The starting design is a nanobody set against a Bacilli protein of the polyketide cyclase/dehydrase and lipid transport family.

Target: MKFSFELKTDATLEQVWGLYEDVNKWFSWESDLEDISLESEFKTGTHGTMKLVGRPQVTFVLESVTTNKEFTNKTIIPSIGEIYFSHEISKIDDKTLVKHSVEFVPLNRKAISEDLGLVSQVFSSVPKSVFSLLEVANG

Starting design: QVQLVETGGGLVQPGGSLRLSCTASGFTVSSYVMTWYRQAPGKQRELVAVIYPSGSYTNYTDSVRGRFTISRDNTKNMVYLQMNSLKPEDTAVYYCNVFGTSSWGQGTQVTVSS

Folding the sequences together gives this model.
Amino acid sequence: MKFSFELKTDATLEQVWGLYEDVNKWFSWESDLEDISLESEFKTGTHGTMKLVGRPQVTFVLESVTTNKEFTNKTIIPSIGEIYFSHEISKIDDKTLVKHSVEFVPLNRKAISEDLGLVSQVFSSVPKSVFSLLEVANG
Amino acid sequence: QVQLVETGGGLVQPGGSLRLSCTASGFTVSSYVMTWYRQAPGKQRELVAVIYPSGSYTNYTDSVRGRFTISRDNTKNMVYLQMNSLKPEDTAVYYCNVFGTSSWGQGTQVTVSS
Repeated sequence: MKFSFELKTDATLEQVWGLYEDVNKWFSWESDLEDISLESEFKTGTHGTMKLVGRPQVTFVLESVTTNKEFTNKTIIPSIGEIYFSHEISKIDDKTLVKHSVEFVPLNRKAISEDLGLVSQVFSSVPKSVFSLLEVANG
Repeated sequence: QVQLVETGGGLVQPGGSLRLSCTASGFTVSSYVMTWYRQAPGKQRELVAVIYPSGSYTNYTDSVRGRFTISRDNTKNMVYLQMNSLKPEDTAVYYCNVFGTSSWGQGTQVTVSS
């Protein structure tokens, strides 16, 4: 089960990617970020931690990283399931398309209609974060 | 003003029971996925239980499955955690939360000791 939000920008792929690959720059576009760290380089398989204002610290893994194309971080909710946060950039008609997505994968069961409540709650901040990212990338 | 208030914590012997309550004000819980978290001293806050808006789906972290039961009363704007067969490792501050948000209460202390 997956929700996505996308916008076009005049920023280049490299300008947007530069804001992704340096997690210290996440403070500029990820609202309410209090802390972020990676255990290694920004690459597939690296583990990290993130703290948002008023939320528990979460651990994540960079499930996939493809320079100038996409990265996905995964957070495990123990015994409940996995949440994938996908960030895709591509070139469209001399502009850059930026697409952020949230996917919930329930543990050992199929998705049910009420999983929409969980996914939509997690997704609710995504459109604002995309607007903030593009504002910084164009700035 | 959005507010969550946890009550029902206390001191209990191993094998005992407690029922925690979470009272919401300034919003209605009926449309939200609600959760209980706990935080032991020196540890990170961890998810304990989740309940979907209608109460049709509940789930638990493995360490409490079969011992704890999350429930809700949307007419009273409340969420509950029934804790049975309590163990010393359940000692923590318990927090109610709207899943995926910064909406927390102040927590209620649960202490399990002989």

With each chain numbered sequentially, the nanobody's V33 (CDR1), Y52 (CDR2) and F99 (CDR3) lie along the target's helical stretch from E114 to V122. Its framework rests on target loops around P56 and I80. Nothing here is measured: structures and binding outcomes alike are computed.

## Mutant 1: Y57D

Is binding better after Y57D? Prediction: no, it's worse. In CDR2, Y57 leans on target R109 and I112 and hydrogen-bonds to R109. Aspartate could pair with arginine but probably misses the ring's packing; no reliable pose emerges.

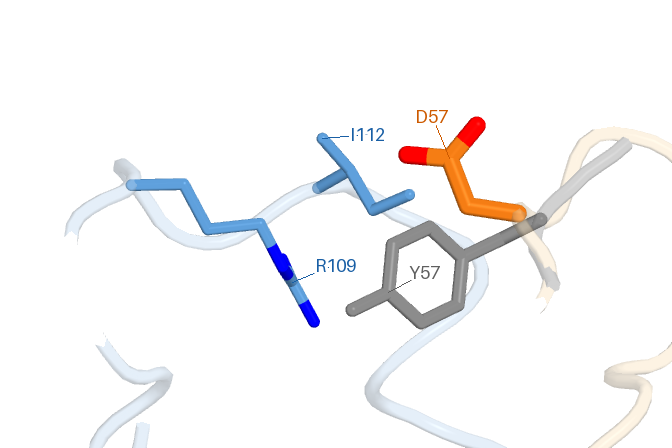
Y57D overlaid on the earlier pose, old side chain gray, new orange, and target R109 and I112 blue. In every panel, a dashed line is a polar contact in that particular model; the discussion ignores those that don't recur across predictions.

## Mutant 2: Y52H+S102T

Would dropping Y52H+S102T mean missing a better binder? Prediction: no, binding declines. Y52 sits against target E114, D115 and L118, hydrogen-bonding to D115, while CDR3's S102 touches target G54. The mutant's placement is uncertain, and either swap could be responsible.

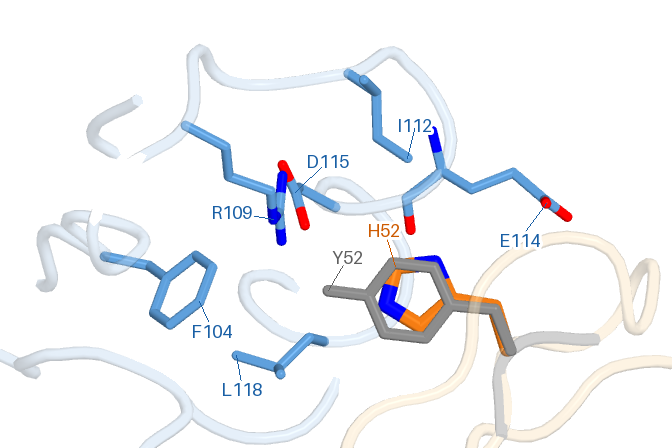
Y52H overlaid near target E114, D115 and L118.

## Mutant 3: Y52D+P53L

What does Y52D+P53L do to binding? Prediction: it weakens. Acidic target E114 and D115 may repel an aspartate replacing Y52. P53 only grazes E114, but its swap could contribute too, and no dependable pose emerges.

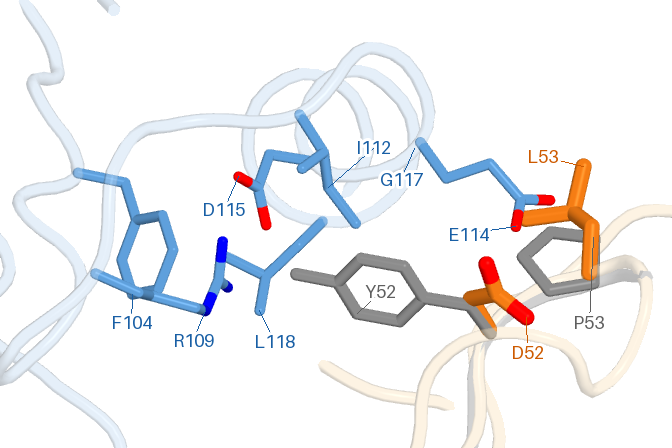
Y52D+P53L overlaid near target E114, D115 and G117.

## Mutant 4: Y52N

Does Y52N improve binding, or not? Prediction: it makes it worse. Asparagine can hydrogen-bond but probably cannot cover target L118 as tyrosine does. Its own contacts remain unresolved.

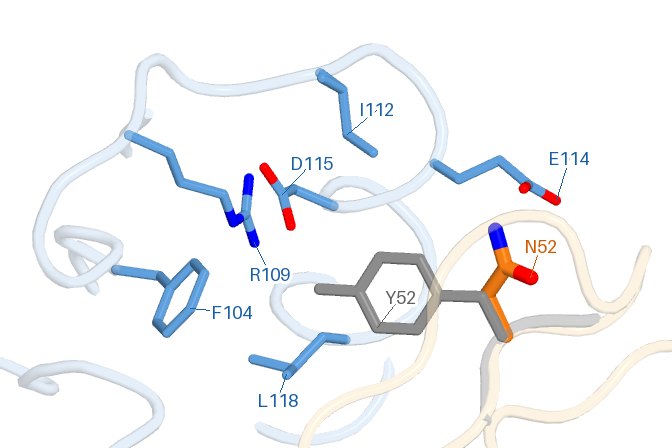
Y52N overlaid near target D115 and L118.

## Mutant 5: Y52R+S56K

Would skipping Y52R+S56K cost us a better binder? Prediction: no, binding falls. Y52 and S56 hydrogen-bond to target D115 and E114, respectively. Positive replacements look complementary to those acids, yet yield no trustworthy pose.

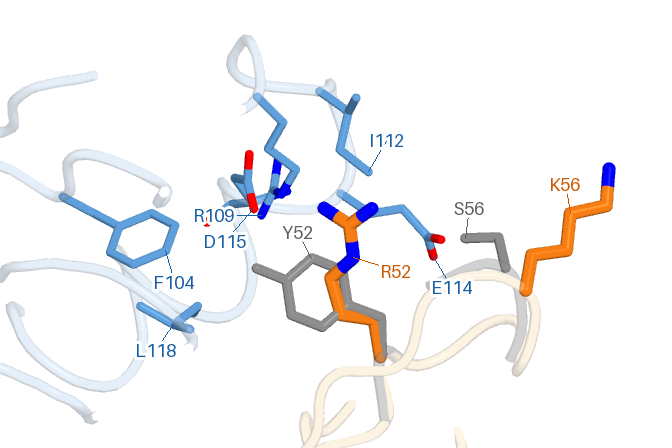
Y52R+S56K overlaid near target R109, E114 and D115.

## Mutant 6: S56T

How does S56T affect binding? Prediction: it stays about the same. Threonine retains a hydroxyl and the hydrogen bond to target E114, though binder V33 loses touch with target G117. The starting sequence remains the working design.

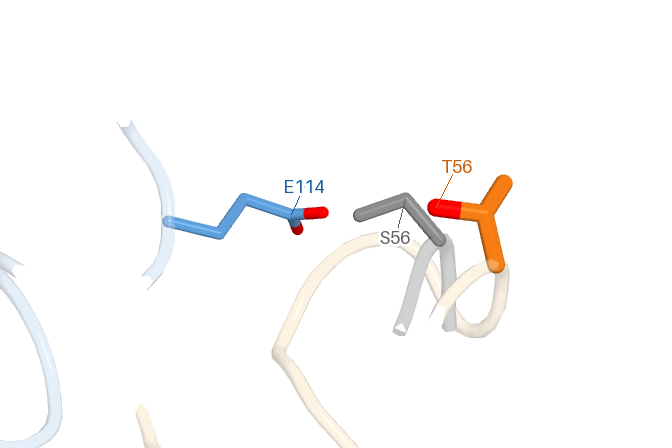
S56T beside target E114.

## Mutant 7: P53K

Is binding better after P53K? Prediction: better, yes. Proline brushes target E114, whereas lysine brushes G117 and Q121. Such faint contacts don't explain the gain, though removing proline may relax CDR2. P53K joins the working design.

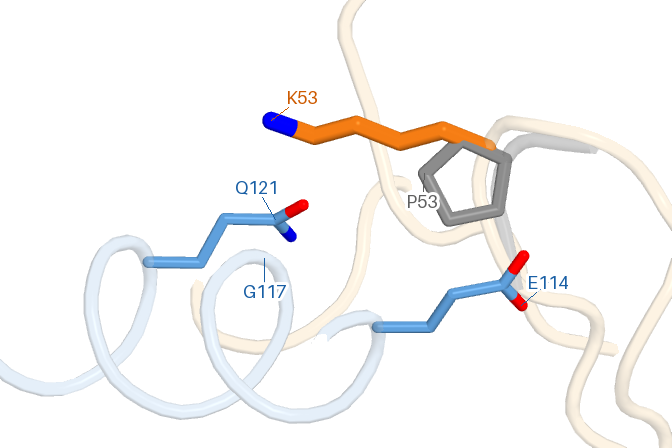
P53K near target E114, G117 and Q121.

## Mutant 8: Y52F

Would leaving out Y52F forfeit an improvement? Prediction: no, binding declines sharply. Phenylalanine keeps the ring but lacks the hydroxyl that can bond to target D115. That suggests the hydroxyl matters here, although the mutant cannot be placed reliably.

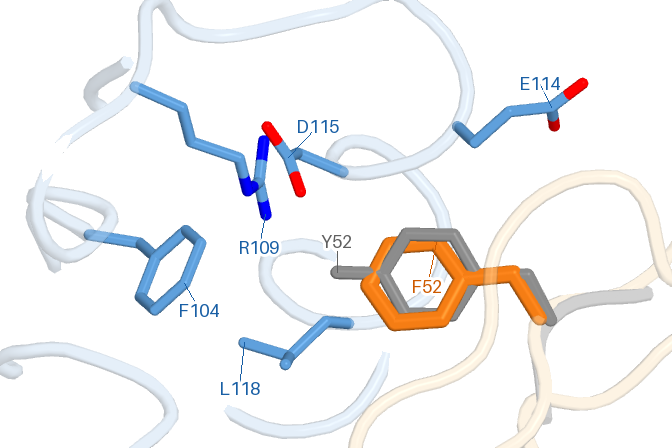
Y52F near target E114, D115 and L118.

## Mutant 9: G100W

What does G100W do to binding? Prediction: it becomes much stronger. In CDR3, glycine offers only a backbone hydrogen bond to target R55. Tryptophan keeps it and reaches target I83, F85 and V122, while binder F99 gives up V122. Covering this hydrophobic patch probably drives the gain, and the swap carries forward.

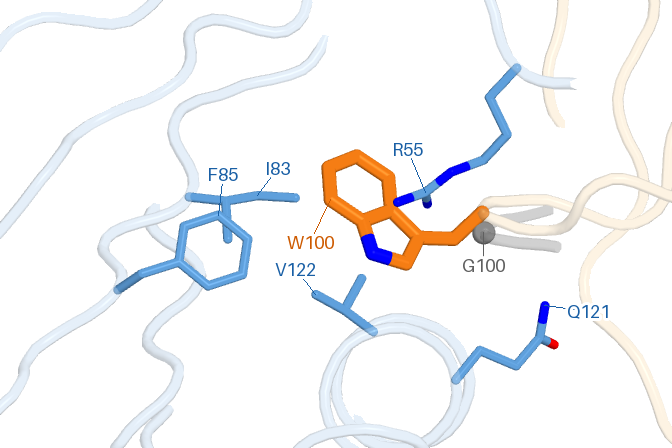
G100W with target R55, I83, F85 and V122.

## Mutant 10: K53I+Y57M

Does K53I+Y57M improve binding, or not? Prediction: it does. Where lysine skims target G117 and S120, isoleucine settles against G117 and makes a backbone hydrogen bond to E114. Methionine trades Y57's contacts with target R109 for packing against E114, keeping I112.

Binder S54 and N59 regain hydrogen bonds to target E114 and S79, respectively, while Y52 loses its hold on target D115. CDR2 may fit better overall, but neither swap can claim the credit alone. Both enter the working design.

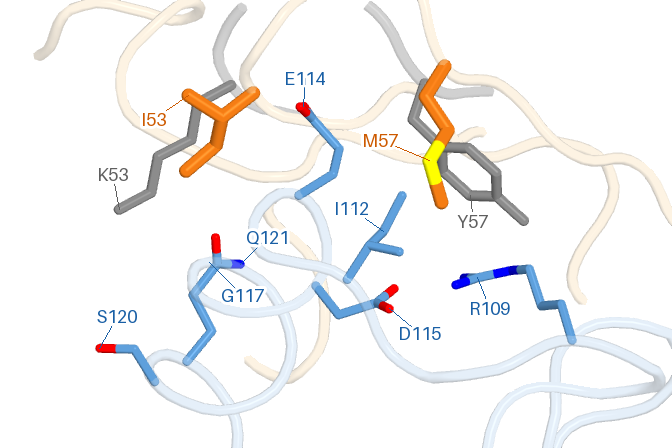
K53I+Y57M with target R109, I112, E114 and G117.

## Mutant 11: Y52K

Would dropping Y52K mean missing a better binder? Prediction: no, binding is far weaker. Y52 now rests on target E114 and L118. Flexible lysine probably substitutes poorly for its flat ring, and no convincing pose appears.

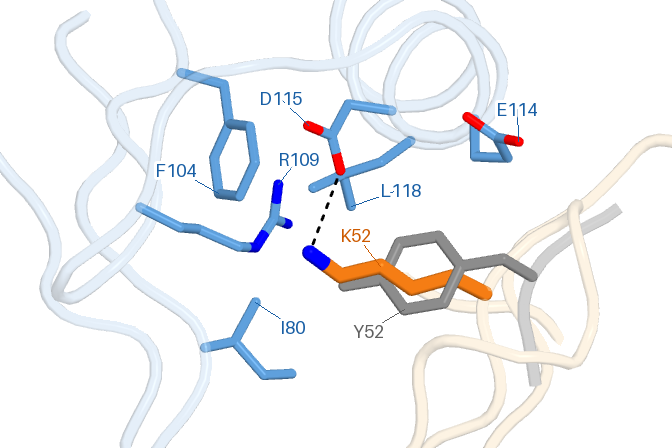
Y52K near target E114, D115 and L118.

## Mutant 12: Y32F

What effect does Y32F have on binding? Prediction: essentially none. Either ring at this CDR1 position lies against target Q121, suggesting the hydroxyl is dispensable. The working design keeps Y32.

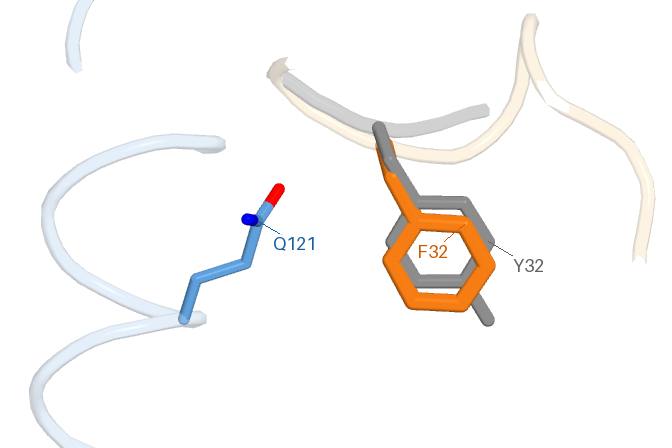
Y32F beside target Q121.

## Mutant 13: V33L+S102H

Is binding better after V33L+S102H? Prediction: no, it's much worse. Leucine preserves valine's contacts with target G117, L118 and Q121, while position 102 shifts from target G54 to V53. Binder S54 loses its backbone hydrogen bond to target E114. Extra bulk at either position may disturb the fit.

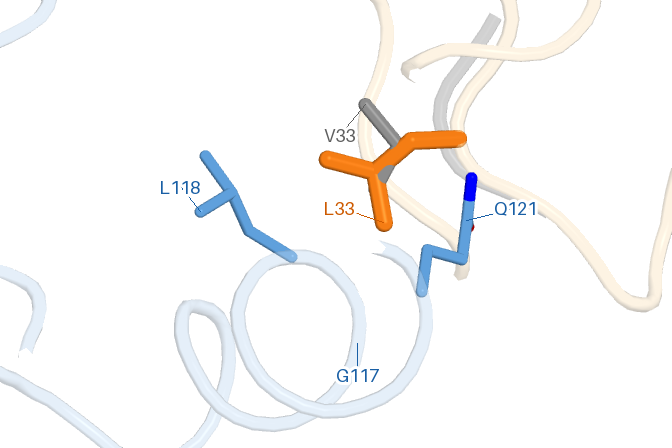
V33L with target G117, L118 and Q121.

## Mutant 14: W100G

Would skipping W100G cost us a better binder? Prediction: no, binding falls steeply. Glycine abandons target I83, F85 and V122, merely grazing R55 and Q121. Binder F99 recovers V122 and binder R45 meets target P56, apparently without compensating. This reversal supports the value of tryptophan's packing.

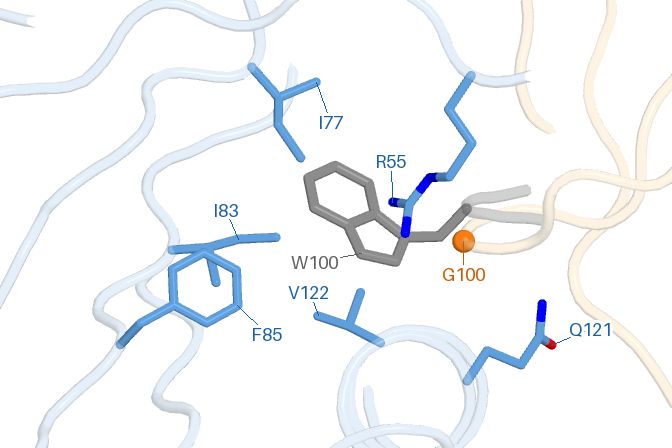
W100G with target R55, I83, F85 and V122.

## Mutant 15: Y52R

How does Y52R alone affect binding? Prediction: it weakens. Arginine forms a salt bridge with target D115, but loses tyrosine's packing on E114 and L118 and approaches the target's positive R109. Those costs seem to outweigh both the bridge and new contacts from binder M57 and Y60.

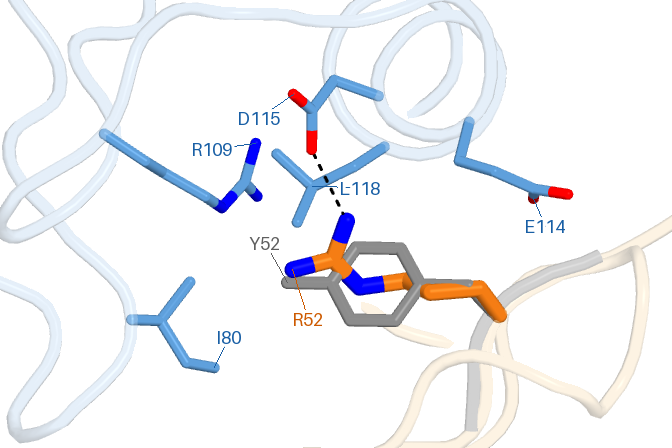
Y52R with target R109, D115 and L118.

## Mutant 16: Y52L

Does Y52L improve binding, or not? Prediction: it makes it far worse. Tyrosine's packing gives way to glancing contact with target R109, D115 and L118, and binder S54 loses its backbone bond to target E114. Hydrophobicity alone appears insufficient.

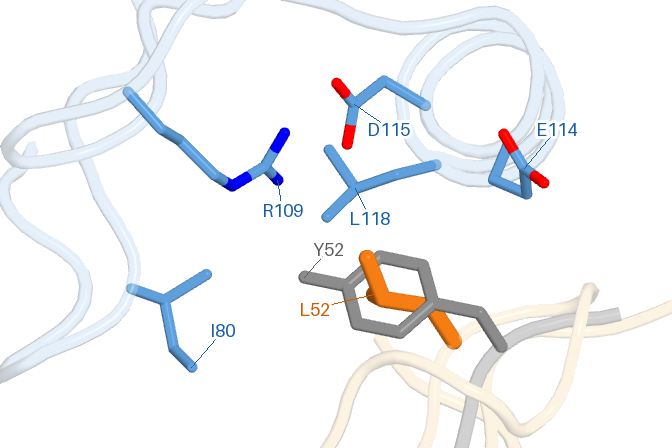
Y52L near target R109, D115 and L118.

## Mutant 17: G55D

Would leaving out G55D forfeit an improvement? Prediction: no, binding declines. Neither residue steadily contacts the target, but neighboring S54 loses its hydrogen bonds to target E114. Glycine may allow a CDR2 turn that aspartate disfavors, or the added charge may repel E114.

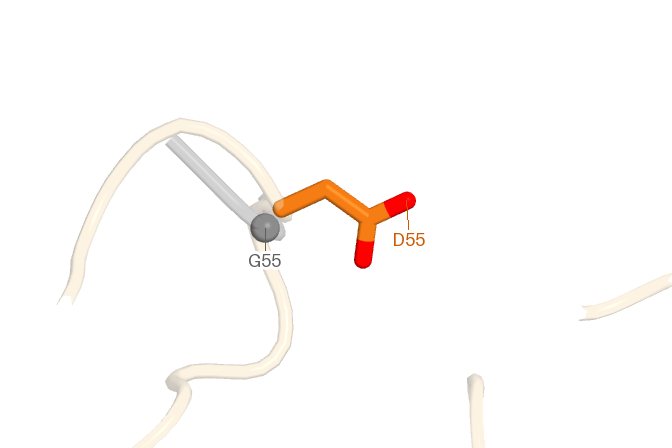
G55D, with no target residue close enough to draw.

## Mutant 18: Y52W+F99L

What does Y52W+F99L do to binding? Prediction: it becomes much weaker. Tryptophan may crowd Y52's place beside target E114 and L118, while leucine removes the F99 ring lying on target I77 and L118. The pose is uncertain, and the two effects cannot be separated.

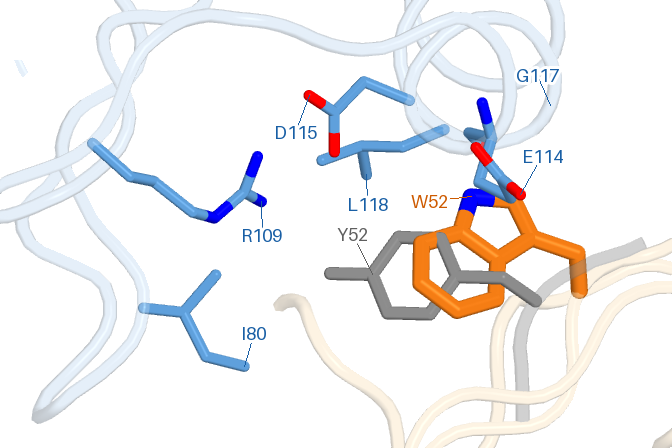
Y52W near target E114, G117 and L118.

## What this target wants

The best design carries P53I+Y57M+G100W. It has a confidently modelled interface and is predicted to bind far better than the start.

Final design: QVQLVETGGGLVQPGGSLRLSCTASGFTVSSYVMTWYRQAPGKQRELVAVIYISGSMTNYTDSVRGRFTISRDNTKNMVYLQMNSLKPEDTAVYYCNVFWTSSWGQGTQVTVSS

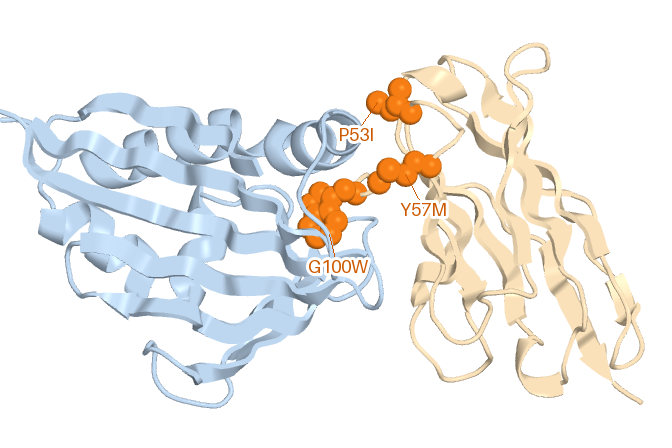
The final complex, with the target pale blue, the binder pale orange and changed side chains as orange spheres.

The predictions favor two aromatic anchors on the binder: tryptophan at 100 over target I83, F85 and V122, and tyrosine at 52 against target E114 and L118. In CDR2 they favor nonpolar I53 and M57 together, with S54 hydrogen-bonding to target E114 and glycine at 55. Binder V33 and F99 add hydrophobic packing along the helix, while the framework holds the loops around target P56 and I80.

Conservative swaps at binder positions 32 and 56 look neutral. The predictions argue against replacing Y52, even to gain a salt bridge, stripping away the W100 side chain, putting aspartate at 55 or 57, or enlarging 33 and 102 together.